Designing a nanobody against a bacterial PqqD family protein

The target was a small bacterial protein of the PqqD family, or possibly one domain of it. The site lay across a set of strands and a short connecting loop, and the binder was a nanobody (VHH) of 114 residues.

Target sequence: MNRLHQLAINDEGFVFDPTTGESFTTNPTGLTILQGLRAQKSPSQIVEDLCADFEVQPEDAERDINDFIDVLRTHKLI

Starting nanobody: QVQLVESGGGLVQAGGSLRLSCAASGSTISDYNIGWYRQAPGKQRELVAAISKDGNTFYADSVKGRFTLSRDNAKNTVYLQMNSLKPEDTAVYYCNVYGSGPYWGQGTQVTVSS

This is the structural model for those sequences.
Amino acid sequence: MNRLHQLAINDEGFVFDPTTGESFTTNPTGLTILQGLRAQKSPSQIVEDLCADFEVQPEDAERDINDFIDVLRTHKLI
Amino acid sequence: QVQLVESGGGLVQAGGSLRLSCAASGSTISDYNIGWYRQAPGKQRELVAAISKDGNTFYADSVKGRFTLSRDNAKNTVYLQMNSLKPEDTAVYYCNVYGSGPYWGQGTQVTVSS
Repeated sequence: MNRLHQLAINDEGFVFDPTTGESFTTNPTGLTILQGLRAQKSPSQIVEDLCADFEVQPEDAERDINDFIDVLRTHKLI
Repeated sequence: QVQLVESGGGLVQAGGSLRLSCAASGSTISDYNIGWYRQAPGKQRELVAAISKDGNTFYADSVKGRFTLSRDNAKNTVYLQMNSLKPEDTAVYYCNVYGSGPYWGQGTQVTVSS
């Protein structure tokens, strides 16, 4: 079960998990990916958001999304 | 093992201020992430604010701009400064430290009258 809605996230990329007490930080692109996943956006919508707000190519955005999902899976957030 | 004691609650009129304290013993509080939670009657306990061991902070939208966390390592204490209090802030407030187990004490009652 996806736990992303339970995370406490500030505008600067600080992420706190009140269930475990663990925290991490992410950069602005990671914050965009995380909030897009919390809003249940499709991967293609998140790619569009990344390309619109940052100087990235779609294929780089797709790789960044997949890498971030792997990080979330490692933390058992998804 | 960390022991935590909440204090500083009370009755206050809307618009007023209170400072809650979370005093620790048995370990150094700066080694932990600290969360302040509140629970109003009939509602689930909710996270209000958190401060990481690295000094990063989180505030719930309902309190952002009105509540401020700070840490005093010399006193081994975390403070929650609550300004511009509203009746909806009425709740029992608890602090919690992760990494030594979830300890929920009696908390400290905050009552905001209109």

The target's strands contributed A8, I9, N10, F14, F16, G21, E22, S23 and T25 to the site, and its loop added P18, T19 and T20. Residues are numbered sequentially along each chain, without an antibody numbering scheme.

At the start, the nanobody's N33 (CDR1), L47 (framework) and A50 (CDR2) gathered around target F16, with L47 also reaching P18. In CDR2, S52 and N56 met target F14, the T57 backbone hydrogen-bonded to target N10, and F58 covered target A8, I9 and F14. From CDR3, Y98 lay against target P18, T20 and G21.

All structures and binding outcomes here are predictions, with no measured affinities behind them. Each round mutated the working design, meaning the best so far, and was compared with it.

1. The first mutation was N33S, at a CDR1 asparagine that rested on target F16 and hydrogen-bonded to the backbone of G21. Predicted binding was reduced, so the starting design stayed. The variant could not be placed reliably on the target, but serine may have been too short to reach that backbone.

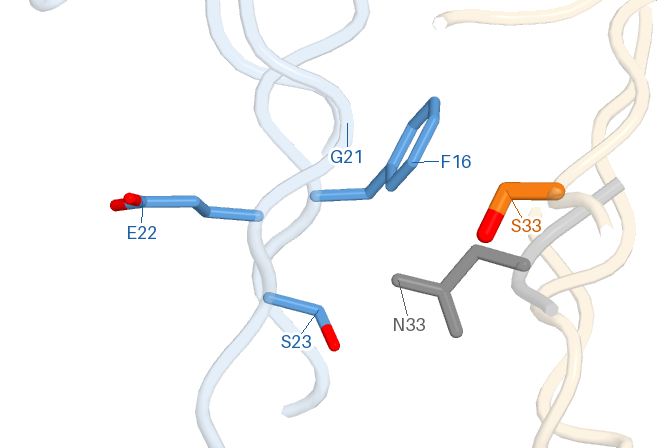
N33S near target F16, G21, E22 and S23, with the old side chain in gray, the new one in orange and target residues in blue. Throughout, dashed lines are the polar contacts of just the one model drawn; the text goes by what most predictions agree on, which may be fewer bonds.

2. G99D replaced a CDR3 glycine that had no consistent contact with the target. It came out ahead in the prediction and entered the working design. The aspartate made no lasting contact either, but nanobody Y37 gained a hydrogen bond to the backbone of target P18. The benefit may have been indirect, since replacing glycine restricts the shapes a loop can take.

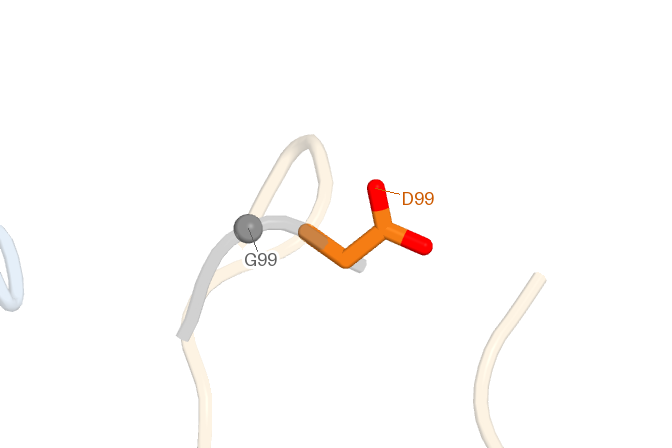
G99D, with no target residue near enough to be drawn.

3. N33S was tried again, now alongside D99. Here the asparagine hydrogen-bonded to target S23 in addition to its contacts with F16 and the G21 backbone. The result was a predicted loss, and N33 stayed. No dependable placement emerged, though the repeat suggested that asparagine's reach mattered in both backgrounds.

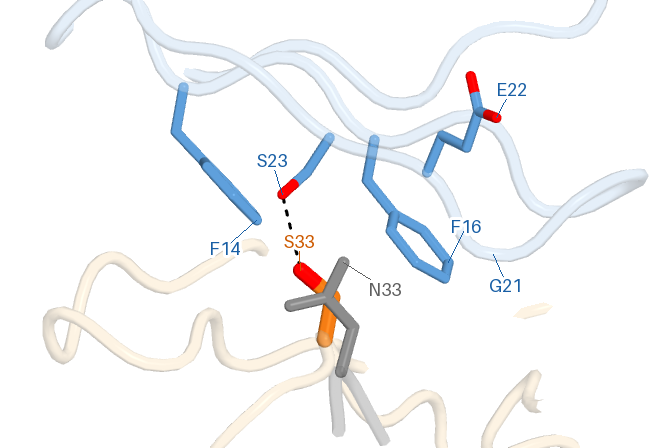
N33S beside target F14, F16, G21, E22 and S23.

4. A50L+S52G+N56G altered CDR2, where A50 touched target F16 and both S52 and N56 touched F14. The combination was computed to be unfavorable and was dropped. Leucine reached both rings, but the glycines only grazed F14, and nanobody Y37 and Y98 lost hydrogen bonds to the backbone of target P18. The cost could not be assigned to any single mutation.

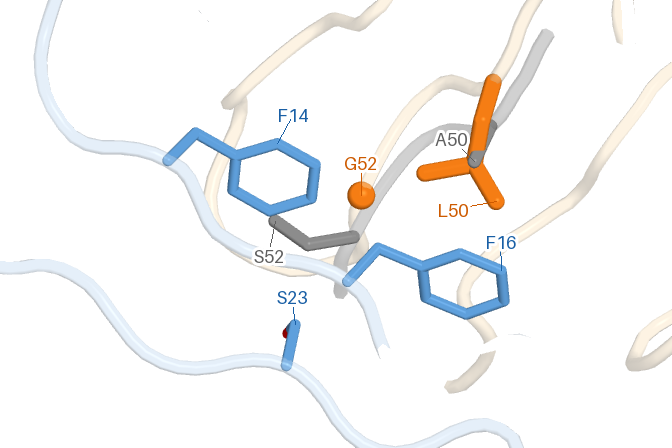
A50L and S52G with target F14, F16 and S23.

5. N56T exchanged the CDR2 asparagine lying against target F14 for threonine. It fell far behind in the prediction, and N56 was retained. There was no trustworthy model of the new contacts. Threonine branches close to the backbone and lacks the amide, so it may have suited neither the loop's shape nor the neighboring ring.

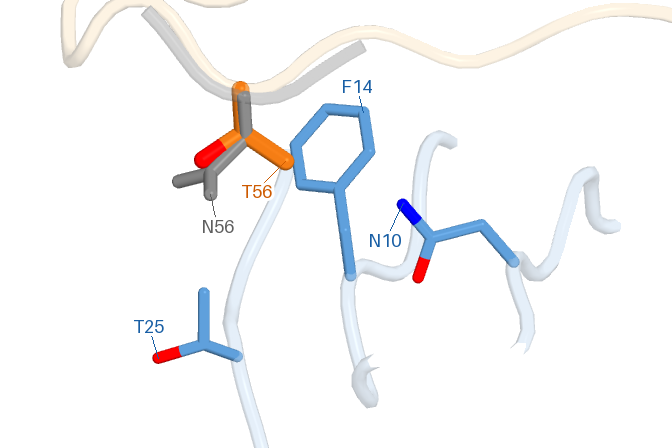
N56T laid onto the earlier design's pose, near target N10, F14 and T25.

6. Next came T57V, at a residue whose backbone hydrogen-bonded to target N10. Predicted binding was essentially unchanged, and the working design kept threonine. Valine made the same bond, as might be expected for a main-chain interaction, which suggested that the threonine hydroxyl contributed little.

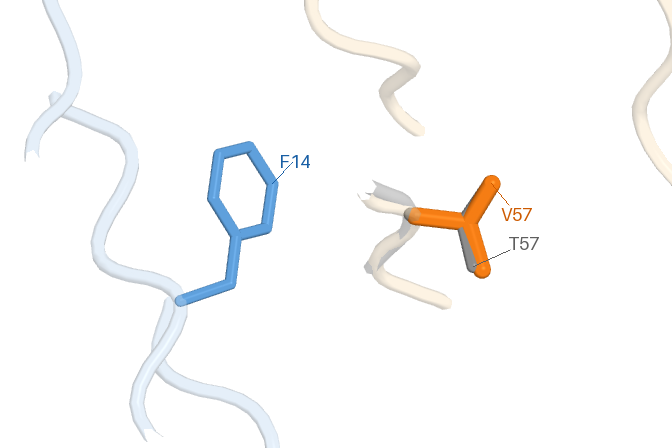
T57V with target F14.

7. N33F put an aromatic ring in place of the asparagine that contacted target F16, G21 and S23. A large predicted loss ruled it out, and its position on the target was uncertain. Phenylalanine has no side-chain hydrogen-bonding group, and its bulk probably fitted poorly here despite the aromatic neighbor.

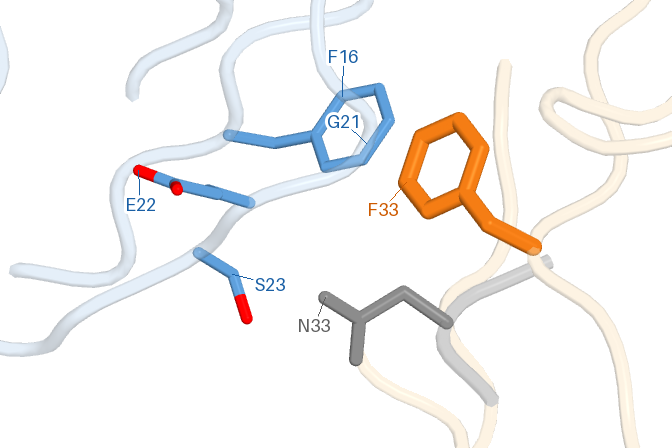
N33F among target F16, G21, E22 and S23.

8. N33G removed that same side chain, which had leaned on target F16 and bonded to G21 and S23. This was predicted to destabilize the complex greatly and was not kept. No reliable arrangement was found. With smaller and larger replacements both behind, the likeliest reading was that the site needed asparagine's combination of length and polarity.

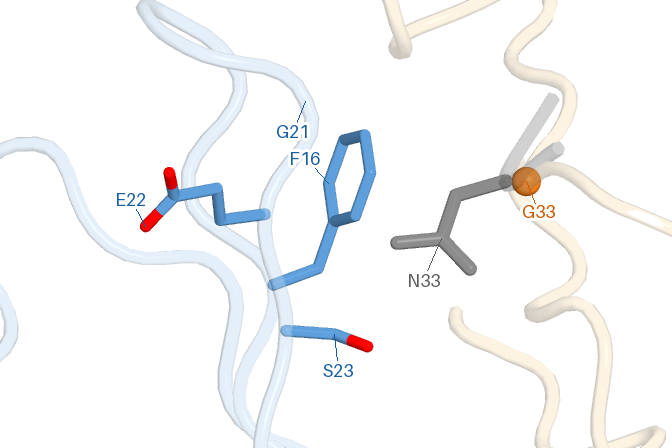
N33G superimposed on the earlier design's pose, with target F16, G21, E22 and S23.

9. S52R introduced a long, positively charged side chain where a CDR2 serine touched target F14. Predicted binding was sharply reduced, leaving the working design as it was. The new contacts could not be established, but there may have been too little room for arginine against the target's strands.

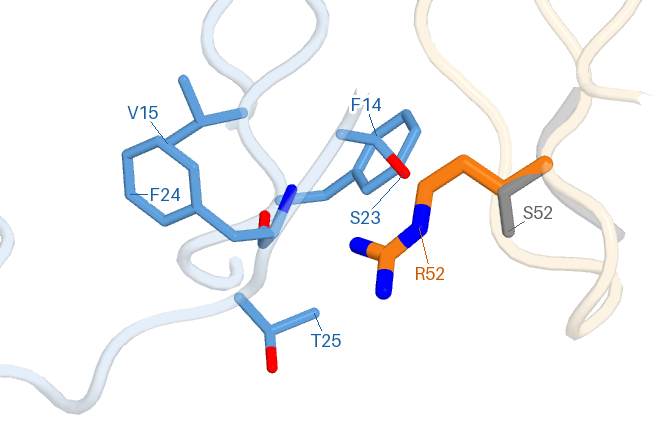
S52R laid onto the earlier design's pose, near target F14, V15, S23, F24 and T25.

10. I29L+F58W+S100D changed all three CDRs. F58 had covered target A8, I9 and F14, while I29 and S100 had no persistent contacts. The set brought a predicted gain, and all of it was carried forward. W58 kept the old contacts, added target N10 and hydrogen-bonded to the I9 backbone, which tryptophan's ring NH makes possible. L29 and D100 made no regular contact, and nanobody Y37 and Y98 lost their bonds to the target P18 backbone. Tryptophan was a plausible contributor, but no variant isolated it.

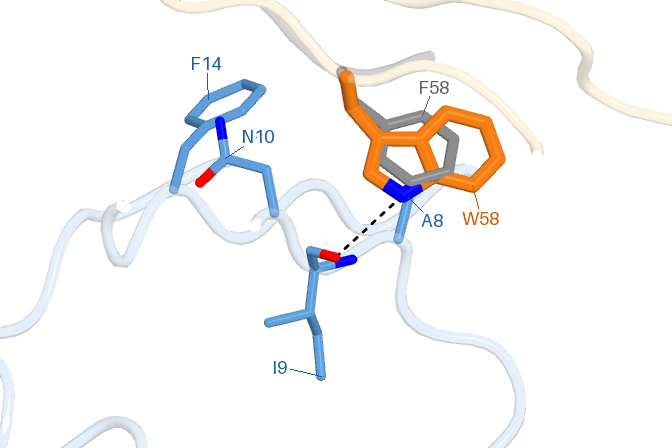
F58W with target A8, I9, N10 and F14.

11. S52G, on its own this time, removed the serine side chain beside target F14. It was computed to be favorable and joined the working design. Glycine scarcely reached F14. Elsewhere, nanobody D99 gained a backbone-to-backbone hydrogen bond with target P18, while Y98 lost contact with target G21. The freed space may have let the nanobody settle differently. In hindsight, the loss in round 4 more likely involved A50L or N56G, although the background had since changed.

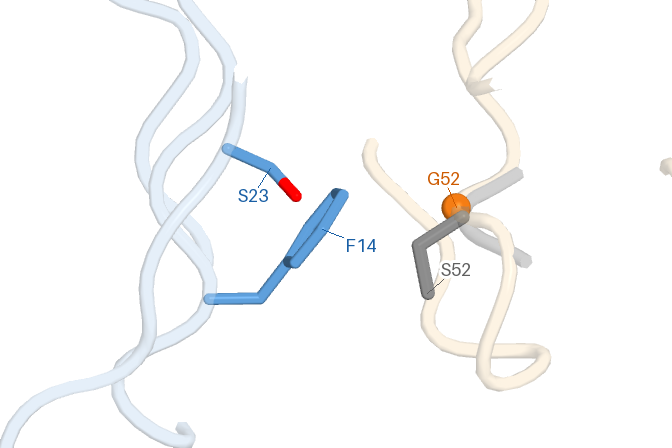
S52G next to target F14 and S23.

12. G52L placed leucine where the new glycine just brushed target F14. The variant came out far behind in the prediction, so glycine stayed. Its placement was unreliable. Leucine often packs well against phenylalanine, but only when there is room, and here there probably was not.

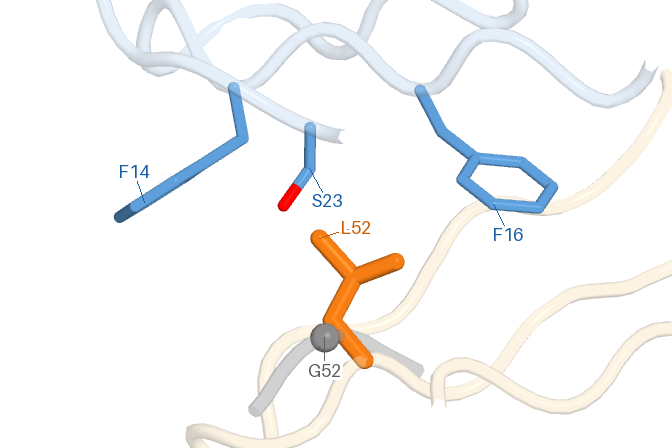
G52L with target F14, F16 and S23.

13. G52E put a negative charge at the same position, on the edge of target F14. It too gave a large predicted loss and was discarded, with no well-defined complex to inspect. Positive, hydrophobic and negative side chains had now all fared poorly here, pointing to size as the shared problem.

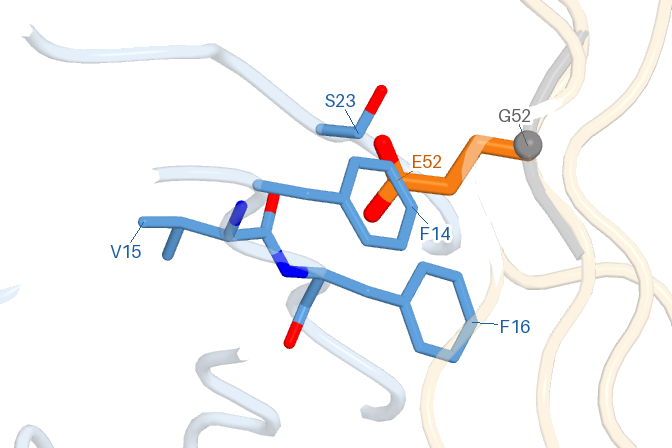
G52E superimposed on the earlier design's pose, beside target F14, V15, F16 and S23.

14. G52Q+Y98D+D99Q combined mutations in CDR2 and CDR3. G52 had skimmed target F14, Y98 had rested on T20, and D99 had both touched P18 and bonded to its backbone. The set was computed to be strongly unfavorable and was rejected. No contacts could be read with confidence. Crowding by Q52 would fit the earlier rounds, but the CDR3 mutations could also have contributed.

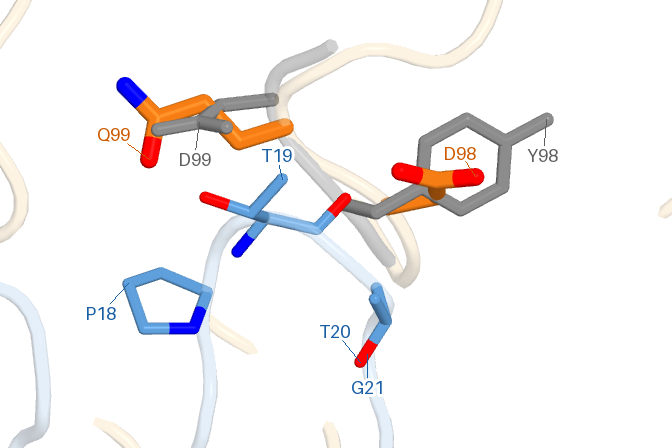
Y98D and D99Q near target P18, T19, T20 and G21.

15. N33S returned in the updated working design, where asparagine still engaged target F16, G21 and S23. Predicted binding was again reduced, and N33 remained. This time the contacts were readable: serine kept F16 and the hydrogen bond to S23, but missed the G21 backbone. Nanobody D99 also lost its bond to target P18, while Y37 and N56 gained bonds to the target's P18 backbone and N10, respectively. These apparently did not compensate, supporting the idea that reaching G21 mattered.

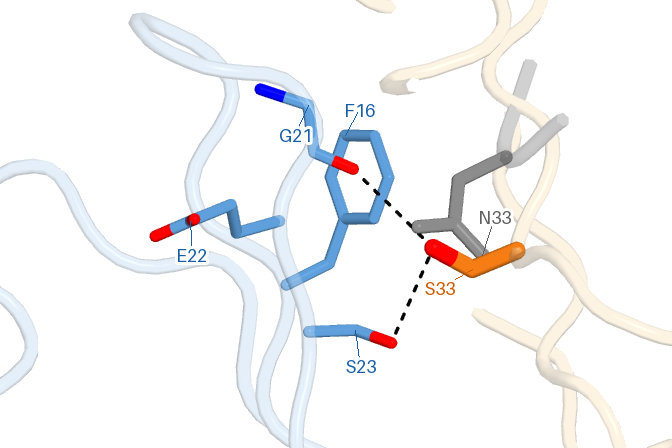
N33S with target F16, G21, E22 and S23.

16. V97Q+Y98H+D99Q rewrote a stretch of CDR3. V97 had lightly touched target F16 and G21, Y98 had met T20, and D99 had held P18 through packing and a backbone bond. The variant came out about level in the prediction and was not adopted. H98 contacted target T20 and G21, while neither glutamine kept a stable contact. Gains and losses may have canceled, or these side chains may have mattered little.

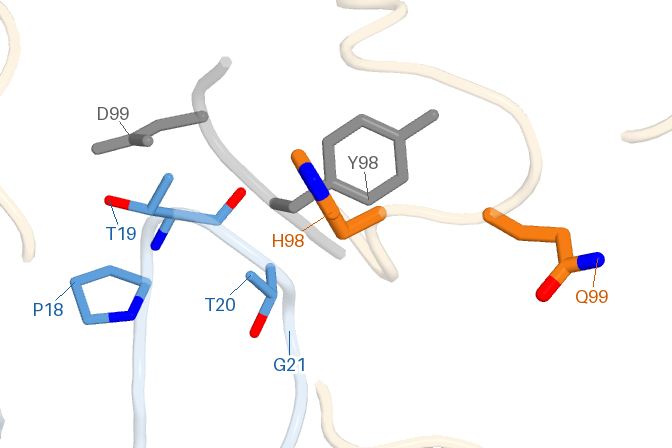
Y98H and D99Q beside target P18, T19, T20 and G21.

17. Y98R swapped the tyrosine on target T20 for arginine. The mutation was predicted to stabilize the complex and became part of the working design. Arginine still lay against T20, and nanobody D100 gained a backbone-to-backbone hydrogen bond with target T19. No salt bridge appeared, so the more flexible side chain may have helped by letting CDR3 align with the target loop.

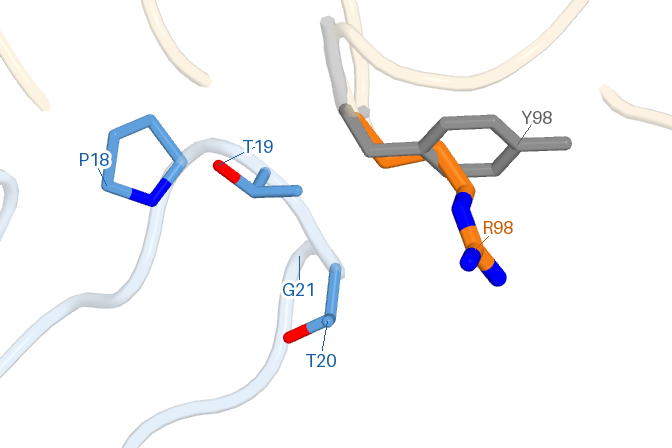
Y98R with target P18, T19, T20 and G21.

18. N33L substituted a nonpolar residue of similar size for the asparagine that touched target F16 and bonded to G21 and S23. Predicted binding was greatly reduced, and the mutation was dropped. Leucine preserved the F16 contact but made neither hydrogen bond. This was the clearest sign that filling the space was insufficient and the amide itself probably mattered.

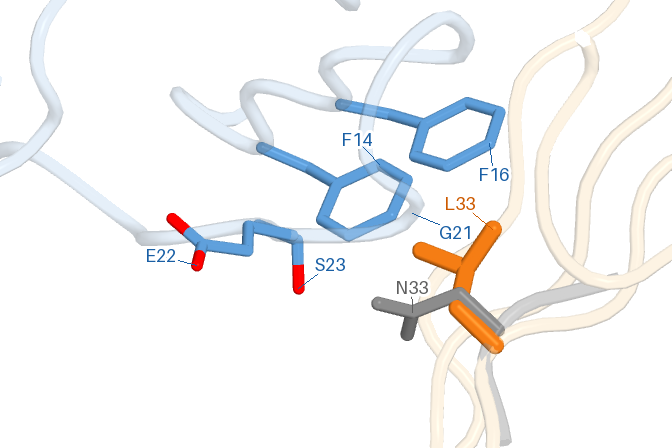
N33L among target F14, F16, G21, E22 and S23.

19. A50M+R98H+D99N changed the alanine on target F16, the arginine on T20 and the aspartate whose backbone bonded to P18. The outcome was a large predicted loss, and the working design stood. M50 reached target F14 and F16, H98 kept T20, and N99 kept the backbone bond while also touching P18. However, nanobody W58 lost contact with target F14. Methionine may have crowded it away, consistent with the loss when position 50 was enlarged in round 4, though neither round tested that position alone.

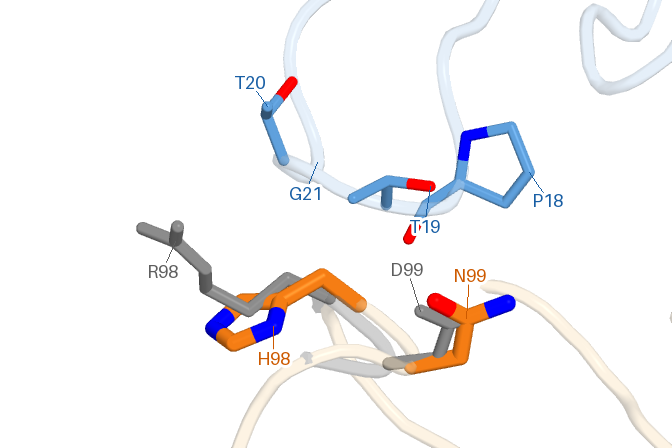
R98H and D99N near target P18, T19, T20 and G21.

The best design overall was the one reached in round 17, carrying I29L+S52G+F58W+Y98R+G99D+S100D. It came out far ahead of the starting nanobody in the prediction, and its interface was modelled with confidence.

Final nanobody: QVQLVESGGGLVQAGGSLRLSCAASGSTLSDYNIGWYRQAPGKQRELVAAIGKDGNTWYADSVKGRFTLSRDNAKNTVYLQMNSLKPEDTAVYYCNVRDDGPYWGQGTQVTVSS

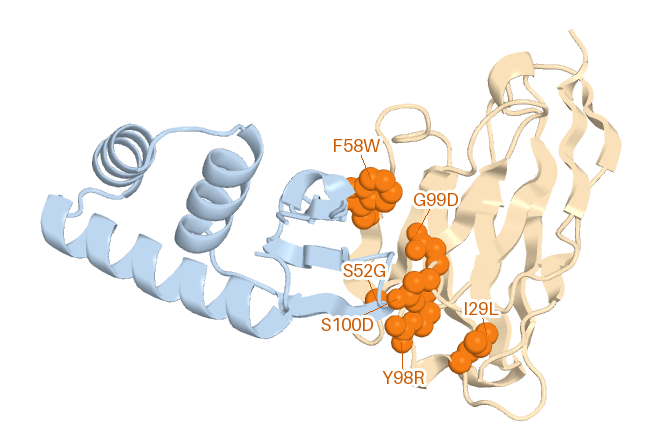
The whole final complex, with the target in pale blue, the nanobody in pale orange and the side chains that differ from the start as orange spheres.

Against this target, the predictions favored a close fit around the rings of F14 and F16, bordered by hydrogen bonds to the target's backbone. The best-supported preference was asparagine at nanobody position 33, touching target F16 while bonding to G21 and S23. L47 and A50 completed the packing around F16. Beside target F14, the predictions preferred glycine at 52 and asparagine at 56. Tryptophan at 58 spanned target A8, I9, N10 and F14 and bonded to the I9 backbone, although its predicted benefit was seen only in combination.

Where the nanobody bonded through its backbone, there appeared to be more freedom. Position 57 accepted threonine or valine, and CDR3 tolerated some substitution. Its favored form had R98 against target T20 and the backbones of D99 and D100 paired with target P18 and T19. The predictions argued against replacing N33, putting threonine at 56 or placing a large side chain at 52, and, less certainly, against enlarging A50.